# Reading a Helical Interface, Edit by Edit: A Minibinder for a Bacteroidota RiboL-PSP-HEPN Domain

The surface this binder covers is a groove of target helices, greasy along much of its length and dotted with charged residues. Leucines, isoleucines and aromatic rings offer places to bury apolar side chains, while arginines and glutamates offer places to pair charges. The target is a RiboL-PSP-HEPN domain-containing protein from Bacteroidota.

Target sequence: MSDIIDRIYTNNSDLIKYLDDAKEPSYRIEAELNFKKGLLLSIASLFENKITILLTNFITKKTNSNDLVISFFNNKAIKRQYHTLFSWDSANANSFFGLFGNNFKNKMKERVRTEEKLDRAIKSFLELGNLRNQLVHKNFAEFSIDKTAKEIYDKFYEAKYFISELRSELENG

The binder is a 66-residue minibinder with two helices joined by a loop.

Starting design: MEKMVDIAKEQLRLVLKLFRNGDDFSGDDDRDVVRELVKTYERNLRIIEIIERREERRRRRRRRRR

Predicted starting complex, target first:
Amino acid sequence: MSDIIDRIYTNNSDLIKYLDDAKEPSYRIEAELNFKKGLLLSIASLFENKITILLTNFITKKTNSNDLVISFFNNKAIKRQYHTLFSWDSANANSFFGLFGNNFKNKMKERVRTEEKLDRAIKSFLELGNLRNQLVHKNFAEFSIDKTAKEIYDKFYEAKYFISELRSELENG
Amino acid sequence: MEKMVDIAKEQLRLVLKLFRNGDDFSGDDDRDVVRELVKTYERNLRIIEIIERREERRRRRRRRRR
Repeated sequence: MSDIIDRIYTNNSDLIKYLDDAKEPSYRIEAELNFKKGLLLSIASLFENKITILLTNFITKKTNSNDLVISFFNNKAIKRQYHTLFSWDSANANSFFGLFGNNFKNKMKERVRTEEKLDRAIKSFLELGNLRNQLVHKNFAEFSIDKTAKEIYDKFYEAKYFISELRSELENG
Repeated sequence: MEKMVDIAKEQLRLVLKLFRNGDDFSGDDDRDVVRELVKTYERNLRIIEIIERREERRRRRRRRRR
């Protein structure tokens, strides 16, 4: 899964270098803008898929595959709901953690307070989602991402840690 | 070294792969955005095709003169 983002990033870098070497500055500028949009949307799609799957797995495991509970959960909390699960313009995921109750929310707030890596991971995750929302809701062709492809890629790797830690917390809780 | 055209084609394929089965989870507003993204990547592919054909013609002319 992350290998596809790595491949998208590497291919983008190779094509941009080719345009630089070919001395095509106008094409290079155009291509870089388009590649950044594709990279951002691909990362956002991957994270949506991973969080959707980990939530489905969570409820399936905790309910011993009870079909009625799983169906109700999917229909009310997963299908067409992903973008509502987070406050994308926030610096924290506390509203998301609160969906699992105050005890879990308080536990995660303490982890974020004491673990700098987790704090950065959540912030990078939310920033990528916020950028994706801006791209989707504004004029796609005119929206300018003020981050480089490398900055987007680095934030992706920071944000992966949040996905991993969330999976671990839901499996162990 | 791979031809840059082949890398550009792979880039489009990889991006589309991530959107292939997301309709049930993503919502339906992404179809217009994906369509616009495909257009931009098809444009990038054509740019690469043009440049590679020009480079190939220049290499053939140089070989004939030498």

In the starting model, binder helix 1 runs along target residues Ile4, Arg7, Ile8 and Leu15. Helix 2 lies against target Tyr18, Glu30, Phe35, Leu41 and Phe140. Near its end, binder Arg54 pairs with target Glu24.

Every structure and outcome here is computed, not measured: a prediction model's score for the interface sorts the variants, and no assay has tested them. Each variant is built on the best design so far and compared with it.

## Trial 1: A8V/E52R

What happens when Ala8 on helix 1 becomes the slightly larger valine, and Glu52 on helix 2 becomes arginine?

Result: predicted affinity is essentially unchanged, so the starting design remains the best design so far. Ala8 rests against target Leu15, and Val8 makes only a marginal contact there. Glu52 just reaches target Tyr18, while Arg52 finds no lasting partner. Binder Gln11 gains a hydrogen bond to target Asn12. Both edited positions probably sit too near the margin of the interface to matter much.

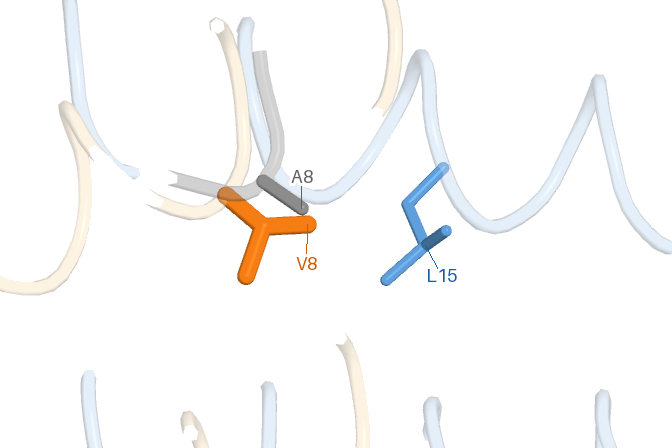
A8V in close-up, with the old side chain in gray, the new one in orange and target Leu15 in blue. In every panel, a dashed line is a polar contact in that particular model; the discussion ignores those that don't recur across predictions.

## Trial 2: L37M/N44M

Both edits fall on helix 2: Leu37 becomes methionine, and so does Asn44. How does the interface respond?

Result: the variant is predicted to improve binding and becomes the best design so far. Met37 keeps the neighbors Leu37 had, target Gly38, Leu41 and Phe140. Position 44 changes more. Asn44 touches target Ala31 and Phe35 and hydrogen-bonds to Asn34; Met44 gives up that bond and packs against Leu19, Ala31 and Phe35. An apolar side chain likely suits these apolar neighbors better, though the two edits were not separated.

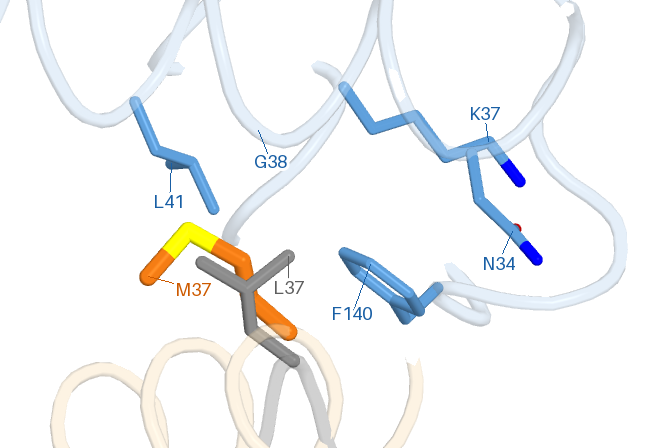
L37M in close-up, with target Asn34, Lys37, Gly38, Leu41 and Phe140.

## Trial 3: A8L/R43P

Can helix 1 take a leucine at position 8 while Arg43, on helix 2, becomes proline?

Result: predicted affinity is much lower, and the trial 2 design stays in place. Leu8 makes no more of target Leu15 than Ala8 did. Arg43 had packed against target Glu30 and formed a salt bridge with it; Pro43 only grazes that residue. On helix 1, Ile7 loses target Leu15, and Glu10 and Gln11 each lose a hydrogen bond. The missing positive charge opposite Glu30 is a likely contributor.

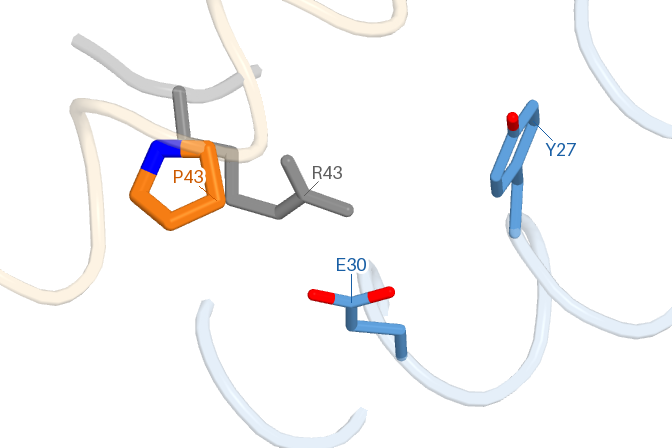
R43P in close-up, with target Tyr27 and Glu30.

## Trial 4: E36S/R43L

What if two charged residues on helix 2 are replaced together, Glu36 by serine and Arg43 by leucine?

Result: the variant is predicted to impair binding severely, and the best design so far does not change. Before the edits, Glu36 lies against target Phe140 and Arg43 pairs with target Glu30. Afterwards the model cannot settle on a placement for the binder, so there are no new contacts to interpret. Leucine cannot replace arginine's charge beside Glu30, which may be part of the problem.

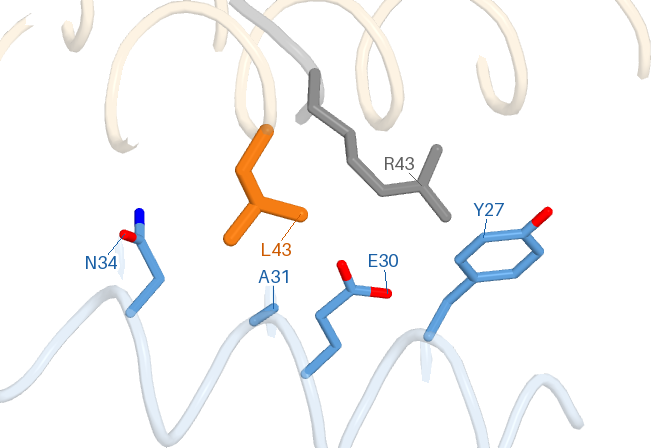
R43L in close-up, with target Tyr27, Glu30, Ala31 and Asn34.

## Trial 5: L18Q/Y41I

Leu18 on helix 1 becomes glutamine, and Tyr41 on helix 2 becomes isoleucine. Does the binder hold its place?

Result: it shifts, and predicted affinity falls steeply; the best design so far is kept. Leu18 had packed against target Ile4, Ser42 and Leu46. Gln18 instead lies against Glu48 and Asn49, and its side chain hydrogen-bonds to the backbone of Ser45. Tyr41 had covered target Phe35 and Gly38, but Ile41 has no stable contact. A polar side chain is probably a poor replacement for leucine beside Ile4 and Leu46, though the loss of Tyr41 could matter as much.

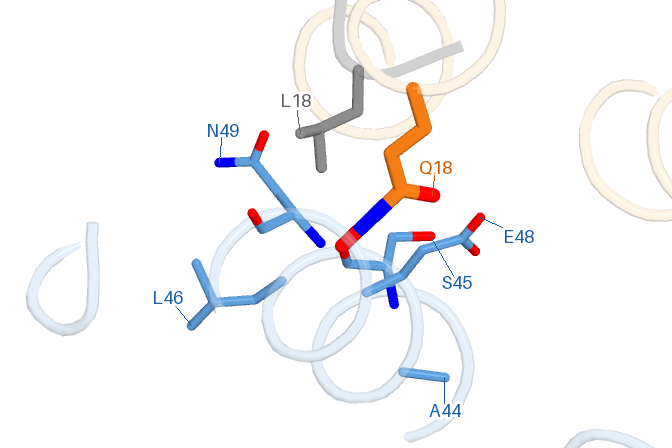
L18Q in close-up, the old binder laid onto the new pose, with target Ala44, Ser45, Leu46, Glu48 and Asn49.

## Trial 6: E10D/M44D

Here aspartate enters twice, replacing Glu10 on helix 1 and Met44 on helix 2. Does each site accept it?

Result: together the edits are predicted to impair binding badly, and the trial 2 design is retained. Asp10 preserves both the salt bridge with target Arg7 and the hydrogen bond to Asn11. Asp44, however, leaves target Leu19, Ala31 and Phe35 and rests on Leu15. A negative charge is a likely mismatch for that mostly apolar patch.

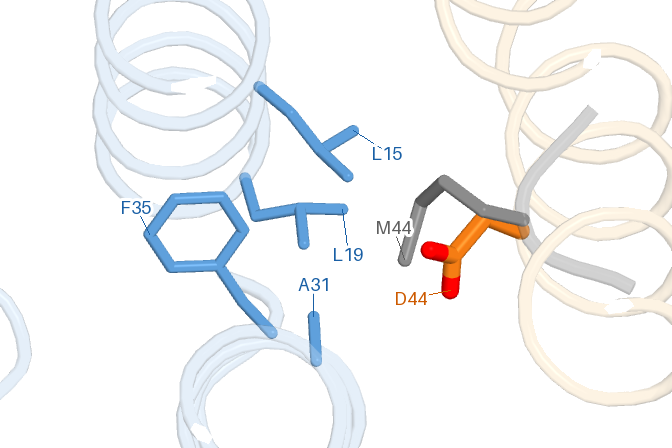
M44D in close-up, with target Leu15, Leu19, Ala31 and Phe35.

## Trial 7: M4H/D24S

Met4, near the start of helix 1, becomes histidine, and Asp24, in the loop, becomes serine. What does the interface make of them?

Result: predicted affinity is higher, and this variant becomes the best design so far. His4 stays against target Tyr18, just as Met4 did. Asp24 had no lasting contact, whereas Ser24 lightly meets target Glu48. Elsewhere, binder Ile48 gains target Leu19 and Leu18 loses Leu46. Removing a negative charge near Glu48 may help, but the contacts are too alike to settle the cause.

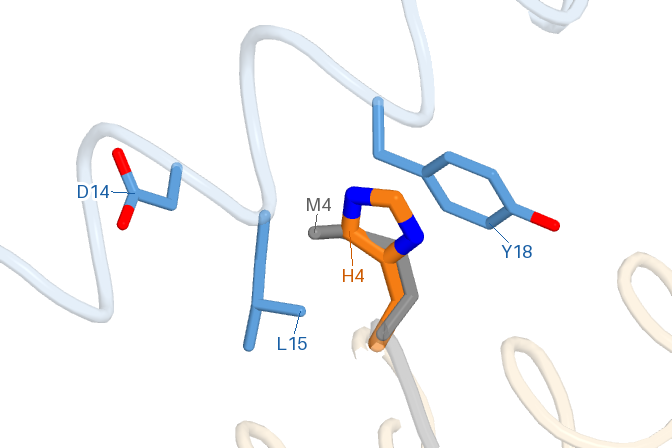
M4H in close-up, with target Asp14, Leu15 and Tyr18.

## Trial 8: F19V/G22A

Phe19, late in helix 1, shrinks to valine, while Gly22 in the loop grows to alanine. What is the net effect?

Result: the pair is predicted to improve binding and is carried forward as the best design so far. Phe19 had touched target Leu41, Ser42 and Ser45; Val19 keeps only Leu41. Gly22 had no steady partner, but Ala22 packs against Ser45 and Glu48. Several contacts on helix 1 are gained, while Asp30 loses its salt bridge with target Arg132. Alanine's small side chain may fill space that glycine leaves empty, though neither edit is isolated.

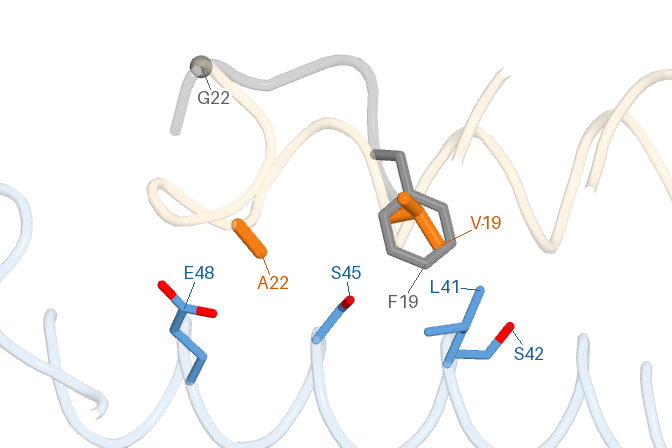
F19V and G22A in close-up, with target Leu41, Ser42, Ser45 and Glu48.

## Trial 9: Q11L/D32R

Is a hydrogen-bonding side chain needed at position 11 of helix 1? Gln11 becomes leucine, and Asp32 on helix 2 becomes arginine.

Result: there is no real change in predicted affinity, so the trial 8 design stays. Gln11 hydrogen-bonds to target Asn11, Asn12 and the backbone of Ile8. Leu11 loses those bonds but packs against Ile8, Asn11, Asn12 and Phe35. Arg32 merely brushes target Val136. Apolar contact may compensate for the lost polar contacts at position 11.

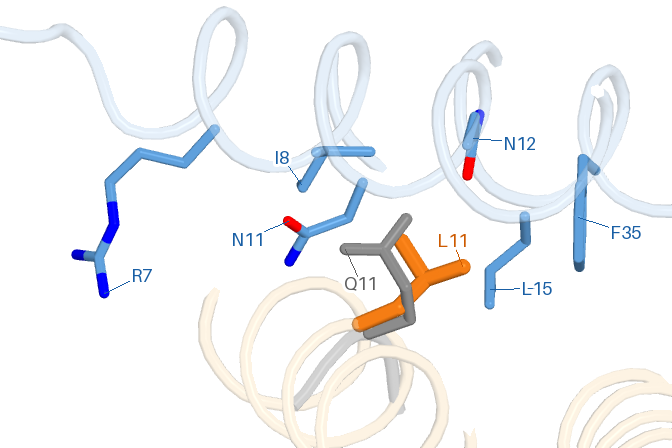
Q11L in close-up, with target Arg7, Ile8, Asn11, Asn12, Leu15 and Phe35.

## Trial 10: I7N/D30V

Ile7 on helix 1 becomes the polar asparagine, and Asp30, at the start of helix 2, becomes valine. How much does this alter?

Result: predicted affinity drops sharply, leaving the best design so far as it was. Ile7 packs between target Asn11 and Leu15; Asn7 keeps the first and loses the second. Position 30 has no stable target contact before or after. Binder Glu10 and Gln11 also lose their hydrogen bonds to target Asn11. Asparagine's polarity probably suits Leu15 poorly.

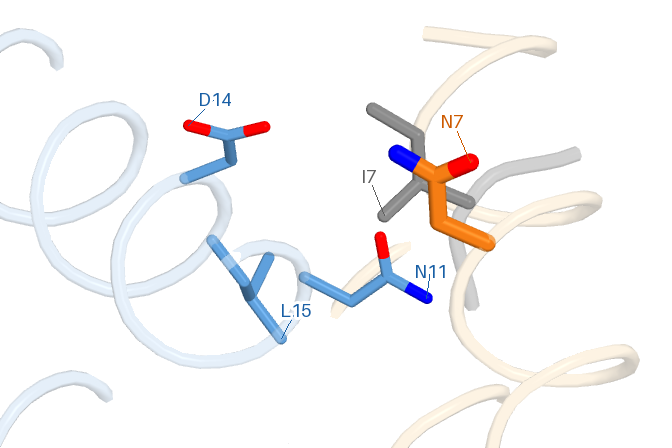
I7N in close-up, with target Asn11, Asp14 and Leu15.

## Trial 11: R13N/V33T

What do two more polar swaps do, Arg13 to asparagine on helix 1 and Val33 to threonine on helix 2?

Result: very little, as predicted affinity stays about level and the trial 8 design is kept. Position 13 has no steady target contact with either residue. Val33 packs against target Val136 and Phe140, while Thr33 meets Leu41 and Phe140. Threonine is close to valine in size, which may be why the site accepts it.

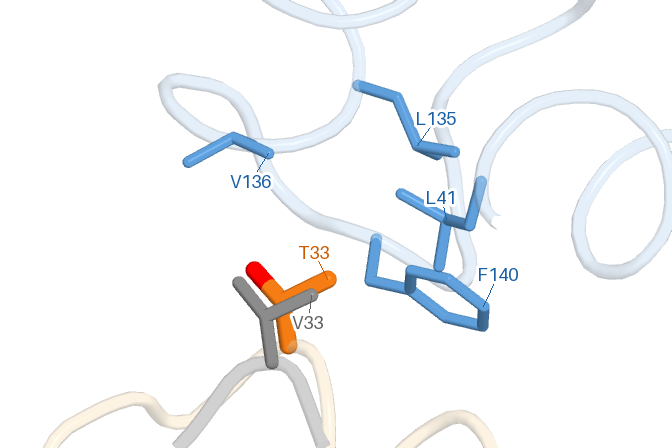
V33T in close-up, with target Leu41, Leu135, Val136 and Phe140.

## Trial 12: E10A/F25Y

Glu10 on helix 1 loses its charge by becoming alanine, and Phe25 in the loop gains a hydroxyl by becoming tyrosine. Which way does the balance tip?

Result: the variant is predicted to impair binding strongly, and the best design so far holds. Glu10 forms a salt bridge with target Arg7 and a hydrogen bond to Asn11; Ala10 has no steady contact. Tyr25 keeps target Leu41, loses Val136 and gains a hydrogen bond to Arg132. That new bond does not make up the difference. The lost negative charge opposite Arg7 is the likelier reason.

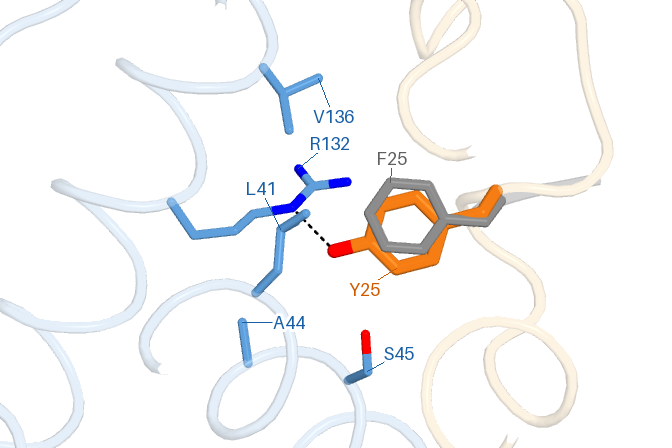
F25Y in close-up, with target Leu41, Ala44, Ser45, Arg132 and Val136.

## Trial 13: I7D/V15I

On helix 1, Ile7 becomes aspartate and Val15 becomes isoleucine. Can the larger side chain offset the charged one?

Result: not in the prediction, where affinity is far lower and the trial 8 design remains. Asp7 loses target Leu15 and keeps only a faint contact with Asn11. Ile15 still packs against target Ile8 and adds Gly38. A charge where an apolar side chain met Leu15 is the probable weakness.

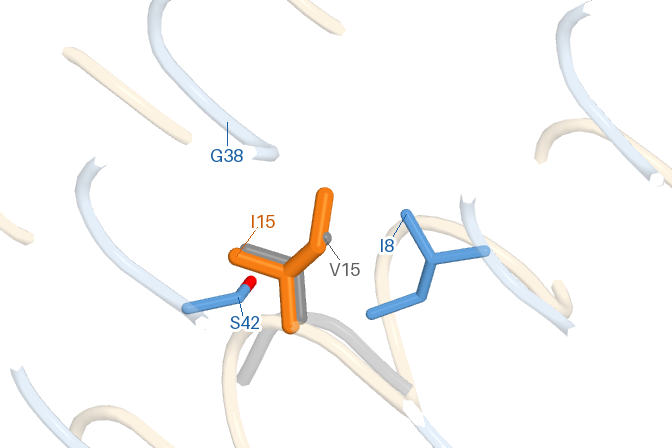
V15I in close-up, with target Ile8, Gly38 and Ser42.

## Trial 14: R43N/I48W

Arg43 becomes asparagine and Ile48 becomes tryptophan, both on helix 2. Does this face accept the exchange?

Result: predicted affinity is much lower, and the best design so far is unchanged. Asn43 loses the salt bridge with target Glu30 and touches it only lightly. Trp48 still packs against target Leu15 and Tyr18 but loses Leu19, despite its greater size. Asparagine is polar but uncharged, so the lost pairing with Glu30 may again contribute; tryptophan's share is unknown.

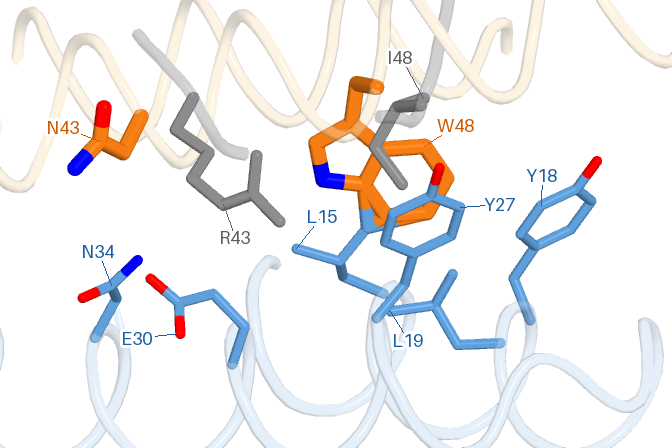
I48W and R43N in close-up, with target Leu15, Tyr18, Leu19, Tyr27, Glu30 and Asn34.

## Trial 15: L14F/V15A

Neighbors on helix 1 change size in opposite directions: Leu14 becomes phenylalanine and Val15 becomes alanine. Does the fit survive?

Result: the pair is predicted to impair binding heavily, so the trial 8 design stays. Leu14 packs against target Ile4, Arg7 and Ile8, and Phe14 loses Ile4. Val15 reaches target Ile8, but Ala15 has no steady contact. Lys17 and Leu18 also lose Ile4. A mismatch in size is a reasonable inference, without showing which position costs more.

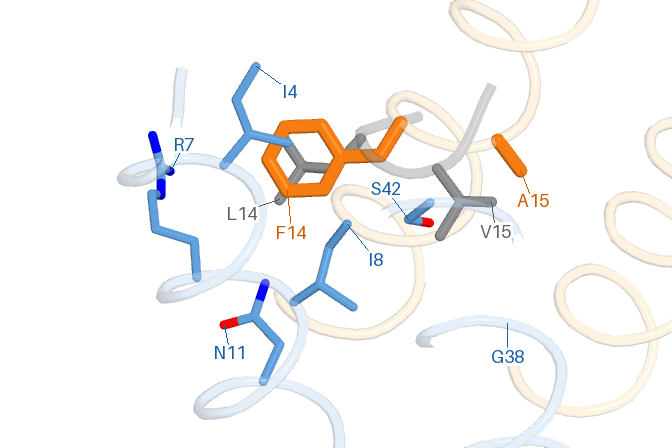
L14F and V15A in close-up, with target Ile4, Arg7, Ile8, Asn11, Gly38 and Ser42.

## Trial 16: L14F/R54M

What if phenylalanine at position 14 is combined with methionine in place of Arg54, near the end of the helix 2 interface?

Result: predicted affinity is again far lower, and the best design so far is retained. Arg54 had formed a salt bridge with target Glu24 and a hydrogen bond to the backbone of target Ala22. With both edits, the model finds no dependable placement, so the new side chains cannot be read. Methionine's lack of charge beside Glu24 may hurt, but Phe14 could be equally responsible.

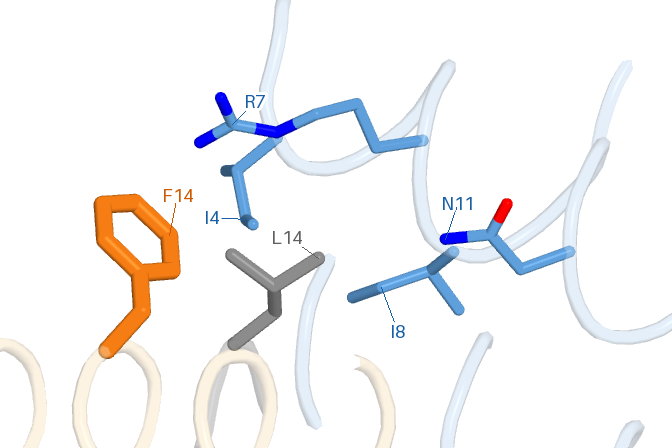
L14F in close-up, with target Ile4, Arg7, Ile8 and Asn11.

## Trial 17: A8I/L18A

Helix 1 gains bulk at position 8, where Ala8 becomes isoleucine, and loses it at position 18, where Leu18 becomes alanine. Is that an even trade?

Result: no, predicted affinity is lower, and the trial 8 design is kept. Ile8 packs against target Leu15, which Ala8 hardly reached. Ala18 keeps Ser42 but loses Ile4 and Ile5. Alanine is probably too small to fill leucine's place.

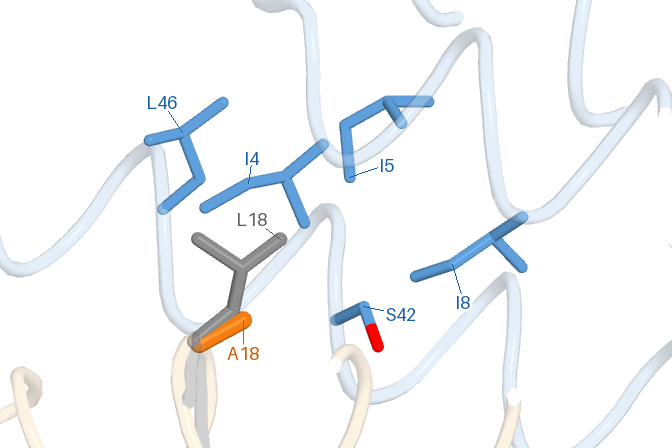
L18A in close-up, with target Ile4, Ile5, Ile8, Ser42 and Leu46.

## Trial 18: A22G/M44G

Two side chains are cut back to glycine, Ala22 in the loop and Met44 on helix 2. How much were they contributing?

Result: the variant is predicted to impair binding, and the trial 8 design remains the best design so far. Gly22 has only slight contact with target Ser45 and Glu48. Gly44 loses Glu30, Ala31 and Phe35 altogether. Glycine has no side chain to cover these surfaces, a likely reason for the decline, though the two losses cannot be weighed separately.

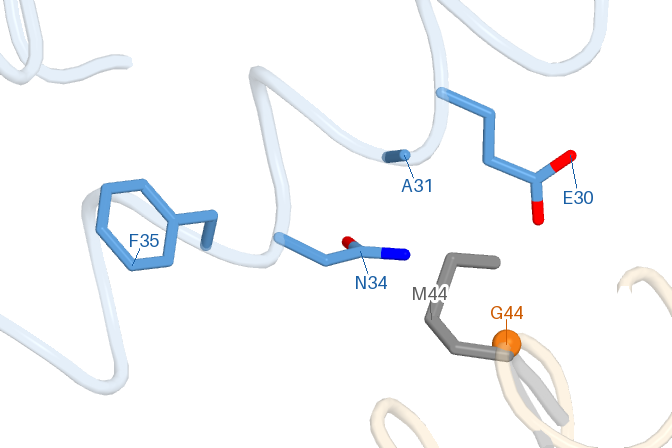
M44G in close-up, with target Glu30, Ala31, Asn34 and Phe35.

## The overall best design

The best design overall is the trial 8 variant, which carries M4H, F19V, G22A, D24S, L37M and N44M. Its predicted affinity is far higher than that of the starting design, and its modelled interface is confident.

Final design: MEKHVDIAKEQLRLVLKLVRNADSFSGDDDRDVVREMVKTYERMLRIIEIIERREERRRRRRRRRR

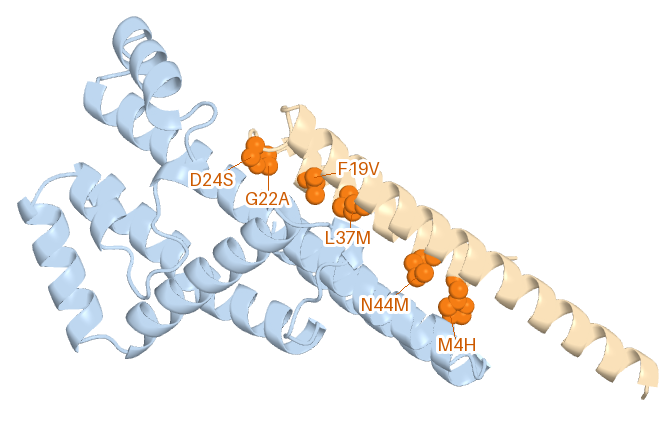
The whole final complex, with the target in pale blue, the binder in pale orange and the side chains that differ from the start as orange spheres.

## What this target wants from a binder

The predictions favor apolar side chains along the groove. On helix 1, that means isoleucine at position 7, facing target Leu15, and leucine at 14 and 18, near target Ile4. Asparagine or aspartate at 7, phenylalanine at 14, and glutamine or alanine at 18 all appear in weaker variants, always beside a second edit. On helix 2, methionine at 44 suits target Ala31 and Phe35 better than aspartate or glycine appears to.

Charges seem to matter where they meet an opposite partner. The predictions favor a negative residue at 10 for target Arg7, and arginine at 43 for target Glu30. All three replacements of Arg43 came with large predicted losses, though never alone. Arg54, facing target Glu24, is worth keeping on thinner evidence.

Some positions look forgiving. Gln11 and leucine score alike, as do valine and threonine at 33, and position 8 accepts valine without a clear change. In the loop, alanine at 22 looks preferable to glycine, with the usual doubt about paired edits.

What to avoid, then, is polarity or charge against the apolar patches, the loss of a paired charge, and a marked change of size where a side chain already fits.